# Editing a minibinder against a Tat pathway signal protein

The target is a Tat pathway signal protein from a Gammaproteobacteria bacterium.

Target sequence: MSSRRTFIKQSGVALSYILGGAHVLMTPAAAREREIALQVFSKTEVLTLEALADAIVPGAQKAGICHFLDHHLAQAAEDCLLMIKYMGLANQAYPDFYQTGIENARIHAFNQFGKSWAELNPADSAILLDEMANDRIATWKGAPASFFFFVLRSDAADLVYGTEEGFAKIGVPYAAHIAPKSSW

Starting binder sequence: MKLKLKRKGKMDSEFFHQVFKQARENLGDDADALREALREEGLSEEDTEMLAKAFEWIIKVKKNR

Modelled complex:
Amino acid sequence: MSSRRTFIKQSGVALSYILGGAHVLMTPAAAREREIALQVFSKTEVLTLEALADAIVPGAQKAGICHFLDHHLAQAAEDCLLMIKYMGLANQAYPDFYQTGIENARIHAFNQFGKSWAELNPADSAILLDEMANDRIATWKGAPASFFFFVLRSDAADLVYGTEEGFAKIGVPYAAHIAPKSSW
Amino acid sequence: MKLKLKRKGKMDSEFFHQVFKQARENLGDDADALREALREEGLSEEDTEMLAKAFEWIIKVKKNR
């Protein structure tokens, strides 16, 4: 069981990253642990994105949400597996969607609590997440906060649950907002 | 006009594609019509409003380019 269980855990979503000048397959979590260079997100964006995603779906930071999104946003459209790519926008719009949402969220946390998302306690994080989910942030620009929240939660949930569940079909419903249905 | 949604109750990438594509094709650039159609499909008020606002944003982005 340990070797098979280890294989299932390590066989999560493995992606191609550059390490030491070579292409290496590893999970986003492993890429994060190894501090693989990002292609899209800046270091300041990472700080907000990891804390925000982890507040929405616990485990997202350790699972490598930043390296997961960064990898797919750097891919050609036909190779990208992110749900946002199905909106039919120009490829440039997809990094902008995430980066604008991250910046909106960063500014709002600062305005409300004088803190980064990484510094928020759970109660304050919950307040801001509720405001995002219900579009109650007057300073928010671009794509609606509720839509950004939904997309990021979906991405984080796909990453975290795919890593933790392996390939077992446990029947855990994956539905972001809608009443439970049979799993895929 | 109604939407012809497969896999009702599942909010994944295919669901988004169906909603926004059919809205553009069958409802035009009318987010209020989309709200009504989504309510008829049984979506919650929260999900309906989120999708309608996203549709408005997508239309705006496409028209500006």

All structures and binding effects described here were computed, and none were measured.

## Candidate 1: G9M, M11L, F16H and L43Q

These edits to the starting design, the first template, were predicted to make binding far worse. In binder helix 1, F16 had lain against target M83, M87, F147 and F150, whereas histidine reached only M83 and F150. Binder loop residue 11 also left target F150, and positions 9 and 43 remained unengaged. A polar ring probably suited this hydrophobic patch poorly, although the edits were not tested separately.

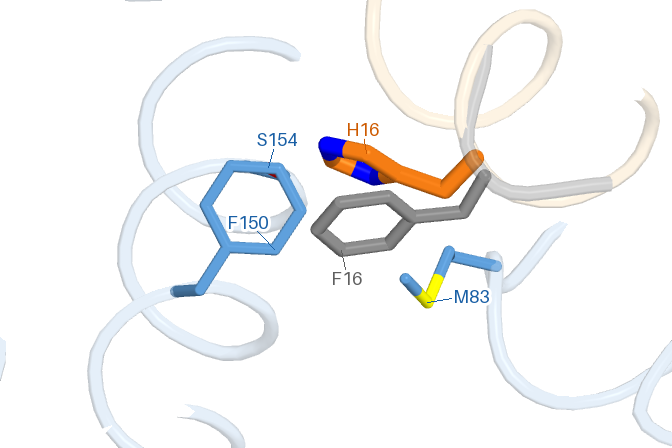
F16H near target M83, F150 and S154, with the old binder laid onto the new pose; the old side chain is gray, the new one orange and the target's residues blue. Throughout, dashed lines are the polar contacts of just the one model drawn; the description keeps to bonds found in a majority of the models.

## Candidate 2: A54V

The candidate carrying A54V was predicted to bind worse than the template. Valine, in binder helix 3, still touched target F147, but the binder shifted. Its M50 lost target S146 and F150, and its W57 lost target P144. The branched side chain may have propped the helix away from the surface.

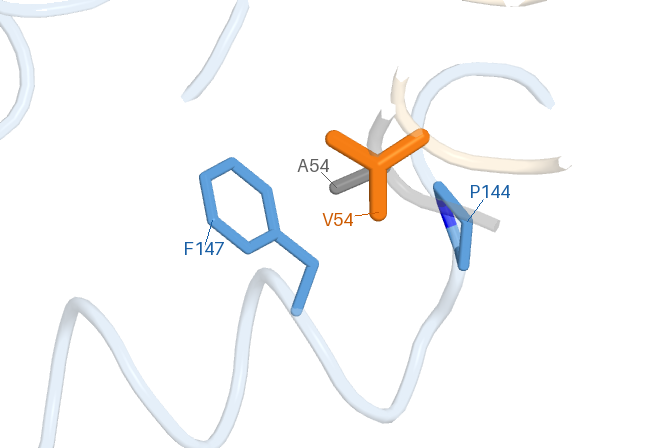
A54V beside target P144 and F147.

## Candidate 3: M50G

Predicted binding was far worse with M50G, and no reliable binding arrangement emerged. The methionine in binder helix 3 had covered target S146, F147 and F150. Glycine offers no side chain to these residues and tends to destabilize helices, so either effect could have contributed.

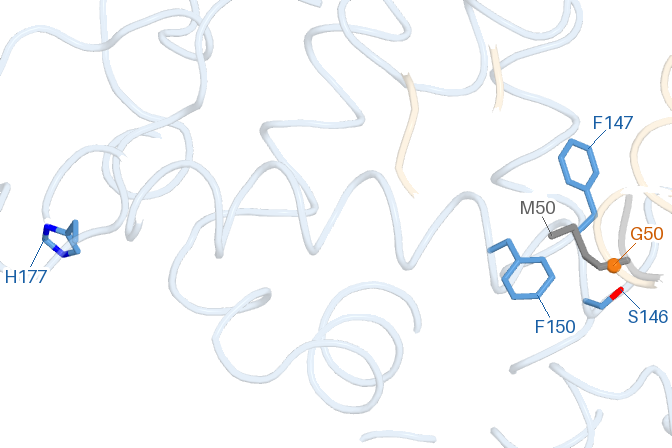
M50G with target S146, F147, F150 and H177.

## Candidate 4: K10L, M50Q, K53W and W57I

This candidate was predicted to bind far worse and could not be placed on the target with confidence. In the template's helix 3, K53 formed a salt bridge with target D135, while W57 spread across target L89, F97, G142, A143, P144 and F147. The edits removed that charge and that broad ring and made position 50 polar. Binder loop residue K10 had only grazed target S182 and S183, so the helix edits were the likelier cause.

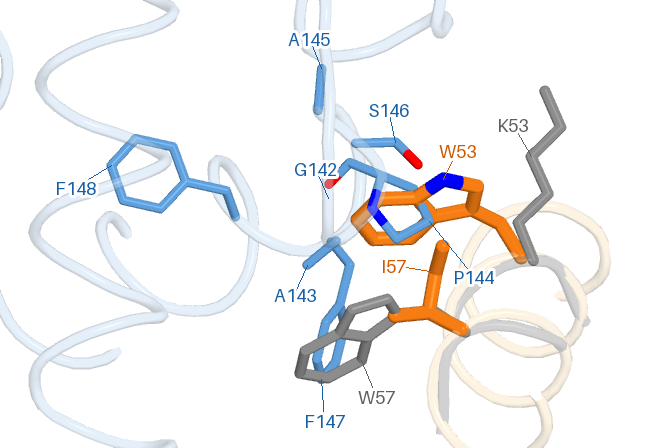
W57I and K53W near target residues G142 through F148, with the variant laid onto the earlier design's pose.

## Candidate 5: L43M

L43M left predicted binding about the same. Neither leucine nor methionine made lasting contact with the target from this binder loop, which probably explains why the swap mattered little. The starting design remained the template.

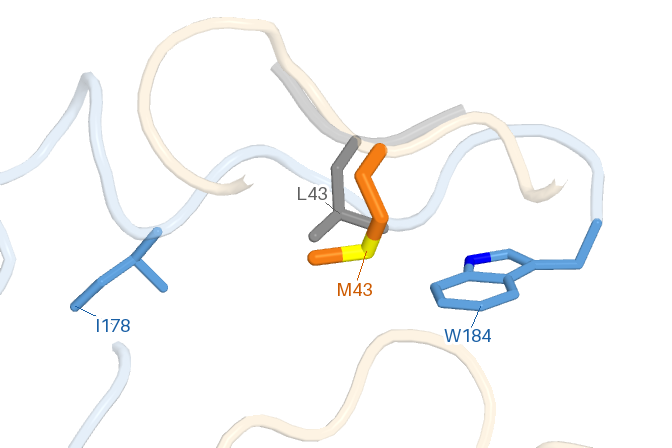
L43M shown with target I178 and W184.

## Candidate 6: K10M and F16L

With K10M and F16L, the binder was predicted to bind better, and it became the template. L16 kept target M83, M87 and F150 but gave up F147, while M10 lost the lysine's glancing contact with the target. Leucine preserved hydrophobic character with less bulk and may have let helix 1 settle more comfortably. The contacts alone did not explain the gain or show which edit supplied it.

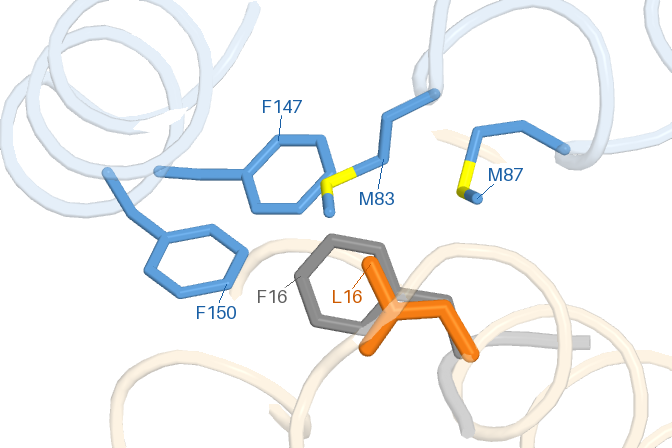
F16L among target M83, M87, F147 and F150.

## Candidate 7: S13A

S13A was predicted to improve binding and was carried forward. Like serine, alanine in binder helix 1 rested against target M83 and Y86, and in the adjusted pose binder L16 reached target F147. Alanine favors helices and has no hydroxyl needing a hydrogen-bond partner, which plausibly suited this largely nonpolar spot.

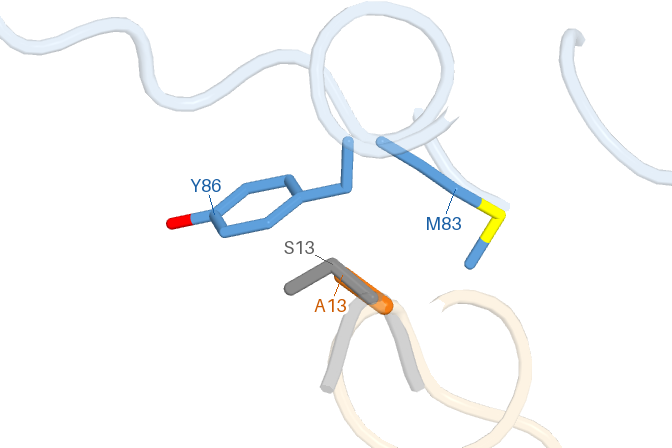
S13A next to target M83 and Y86.

## Candidate 8: M11T, L16F, W57F and V61I

Together these edits were predicted to bind far worse than the template. Binder residue 11 moved from target F150 to A175, and the restored F16 missed target F147. At binder position 57, phenylalanine picked up target F147 but did not reach F97 as tryptophan had. Binder I61 stayed on target L89. Lost coverage of target F97 and F150 was a possible cause, but no edit was isolated.

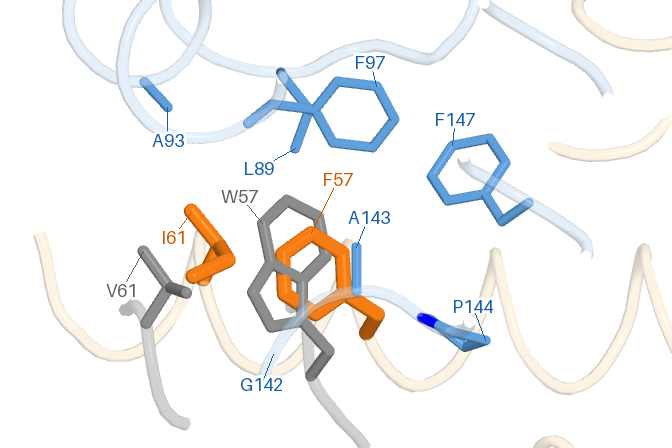
W57F and V61I with target L89, A93, F97, G142, A143, P144 and F147.

## Candidate 9: K62L

The binder was predicted to bind about equally well with K62L, and the template was kept. Near the end of binder helix 3, lysine had hydrogen-bonded to the backbone of target G88 and leaned on L89. Leucine retained only the L89 contact, while binder A13 lost target Y86 and binder I58 lost target M87. The hydrogen bond therefore appeared dispensable, at least with leucine in place.

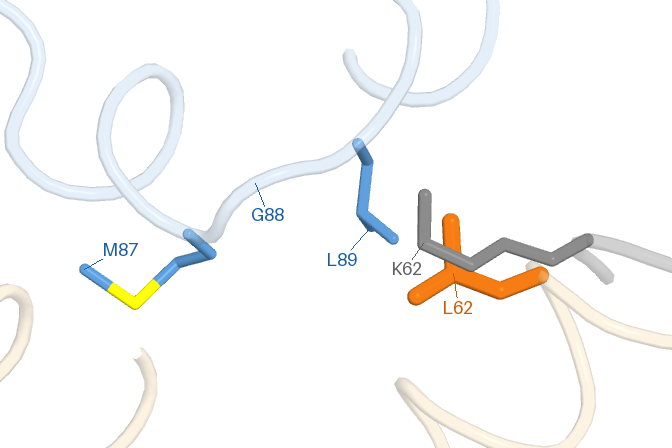
K62L beside target M87, G88 and L89.

## Candidate 10: E41N and A54V

The prediction for this pair was far worse binding. Position 41, in binder helix 2, had no stable target contact before or after. V54 touched target P144 as well as F147, but binder L16 lost target F147, binder M50 lost target F150, and binder H17 lost its hydrogen bond to the backbone of target Y86. As in candidate 2, valine seemed to displace its neighbors, though E41N may also have contributed.

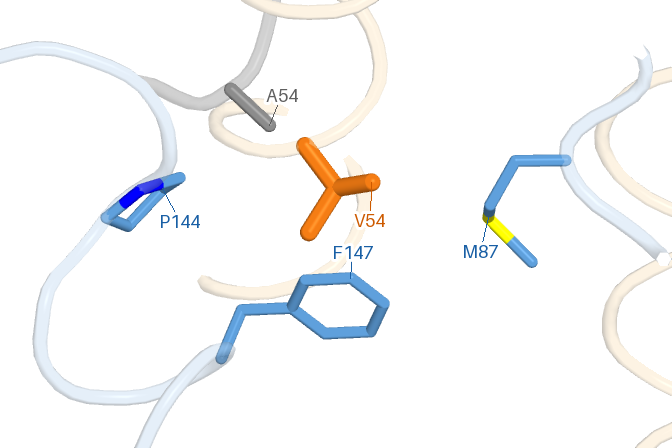
A54V with target M87, P144 and F147.

## Candidate 11: M50Y

M50Y alone was predicted to make binding far worse. Tyrosine met the same target residues as methionine, S146, F147 and F150, yet binder M11 lost target F150 and binder L16 lost target M83 and F147. The rigid ring apparently held its own place at its neighbors' expense. Together with the glycine result, this suggested that the site needed a flexible side chain of moderate size.

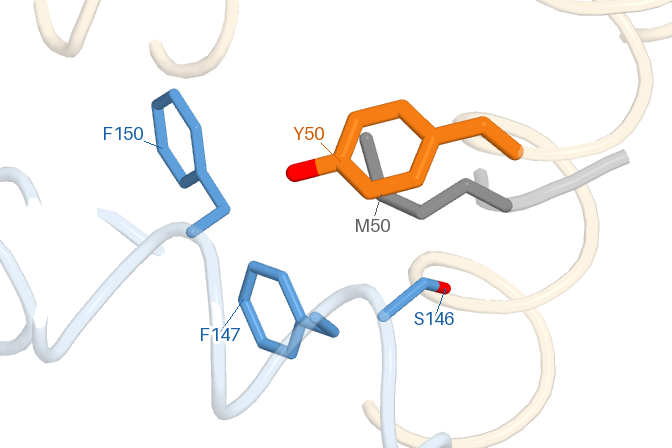
M50Y against target S146, F147 and F150.

## Candidate 12: M11Y and K53Y

The double tyrosine candidate was predicted to bind far worse. Binder Y11 still lay on target F150, and binder Y53 touched target D135 and P144, but a neutral ring could not keep the salt bridge. Binder L16 also lost target F147. New contacts from binder H17 and K21 to target P180 and W184 did not compensate. The missing charge was a plausible cause, although bulk at position 11 could also have mattered.

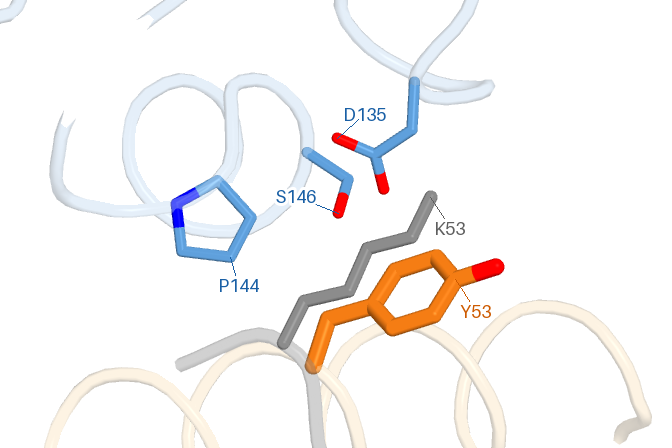
K53Y near target D135, P144 and S146.

## Candidate 13: F20W, K53Q, I58L and K62T

Binding was predicted to be far worse with this set. Binder W20, in helix 1, and L58, in helix 3, kept target M87 and added F147 and L89, respectively. However, binder Q53 lost the salt bridge to target D135, and binder T62 only brushed target L89. Binder L16 came away from target M87 and F147, and binder H17 lost its bond to target Y86. Crowding around target M87 and the lost charge may both have counted.

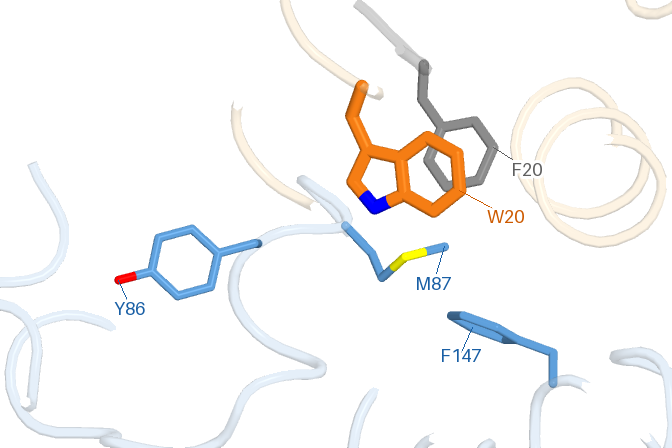
F20W with target Y86, M87 and F147.

## Candidate 14: A54I and K62W

This pair was predicted to bind far worse than the template. Binder I54 stayed on target F147, and binder W62 stayed on target L89 without the hydrogen bond to G88. Meanwhile, binder M11, L16 and M50 lost target F150, M83 and S146, respectively. The pattern resembled the valine candidates and again suggested little room at position 54, though the tryptophan's share was unknown.

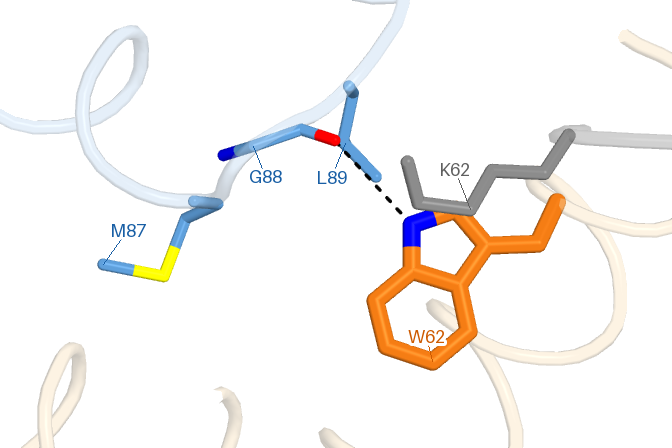
K62W beside target M87, G88 and L89.

## Candidate 15: R7F, K60E, K62L and R65Q

The resulting binder was predicted to bind better and replaced the template. Its L62 rested on target L89, and its terminal Q65 reached target A90, where arginine had made no lasting contact. Binder positions 7 and 60 stayed off the target. In the shifted pose, binder H17 and K21 packed against target W184, with H17 also hydrogen-bonding to it, while binder A13 and L16 lost target Y86 and F147, respectively. Since K62L alone had changed little, the gain probably involved the other edits, individually or in combination.

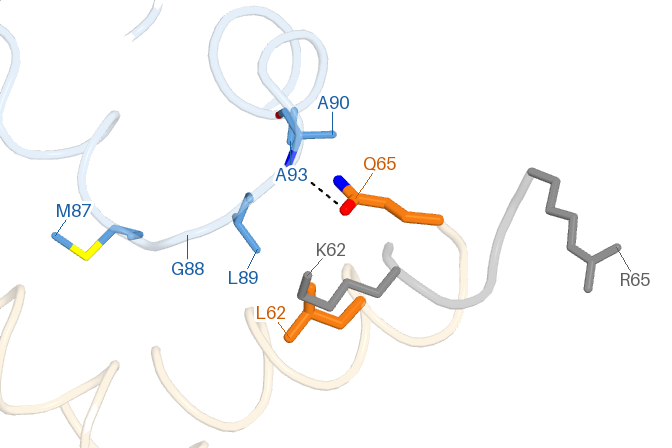
K62L and R65Q with target M87, G88, L89, A90 and A93.

## Candidate 16: M11Y, M50Y, L62M and Q65V

These edits were predicted to make binding far worse, leaving no dependable model of the complex. They replaced both binder methionines that lay on target F150, along with the residues touching target L89 and A90. M50Y had been damaging by itself and was the leading suspect. The template was retained.

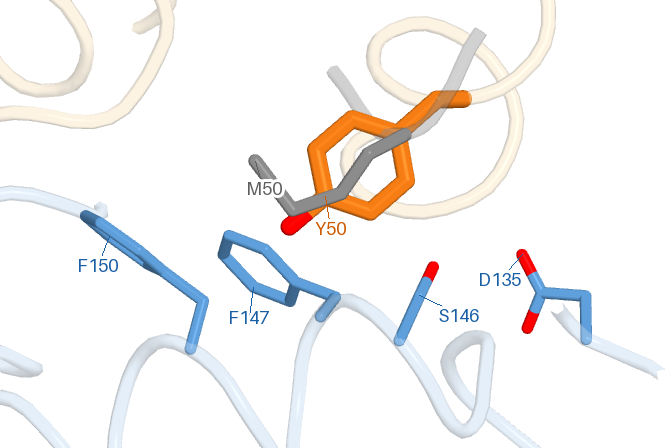
M50Y with target D135, S146, F147 and F150.

## The final design

Candidate 15 was the best overall and was predicted to bind far better than the starting design, with a confidently modelled interface. It carried R7F, K10M, S13A, F16L, K60E, K62L and R65Q.

Final binder sequence: MKLKLKFKGMMDAEFLHQVFKQARENLGDDADALREALREEGLSEEDTEMLAKAFEWIIEVLKNQ

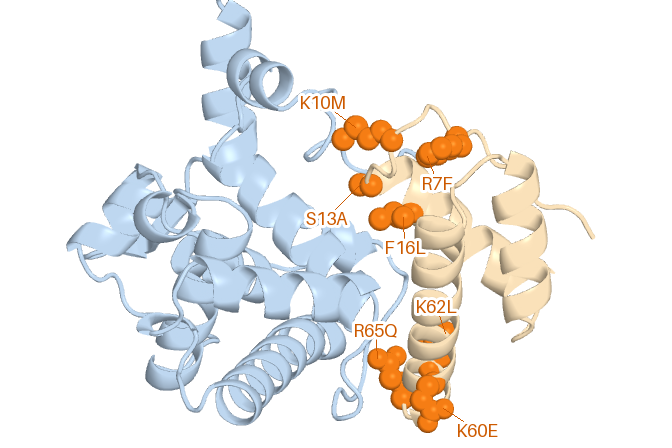
The final complex, with the target in pale blue, the binder in pale orange and side chains that differ from the start as orange spheres.

## What this target wants from a binder

The predictions favored closely fitted hydrophobic side chains over target M83, F147 and F150. On the binder, this meant flexible methionine at 50 and small alanine at 13 and 54. Methionine at 11 and leucine at 16 were also favored, on evidence from combined edits. Binder F20 covered target M87.

Along binder helix 3, the predictions favored lysine at 53, paired with target D135, and tryptophan at 57, spanning target L89, F97 and G142 to P144, although neither was edited alone. Binder V61 and L62 covered target L89, with lysine serving about as well at 62, and binder Q65 met target A90.

Binder helix 1 supplied a more polar rim in the final model. Its E14, H17 and Q18 hydrogen-bonded to the target's tail between K181 and W184, its K21 and R24 lay on target W184, and its H17 and R24 bonded to the target backbone from Y86 to G88. These positions were never edited, so their individual importance remained untested.

The predictions argued against glycine or tyrosine at binder position 50, larger branched residues at 54 and, less directly, losing the charge at 53 or shrinking the ring at 57. They favored side chains that let their neighbors stay seated over bulkier ones that merely touched more of the target.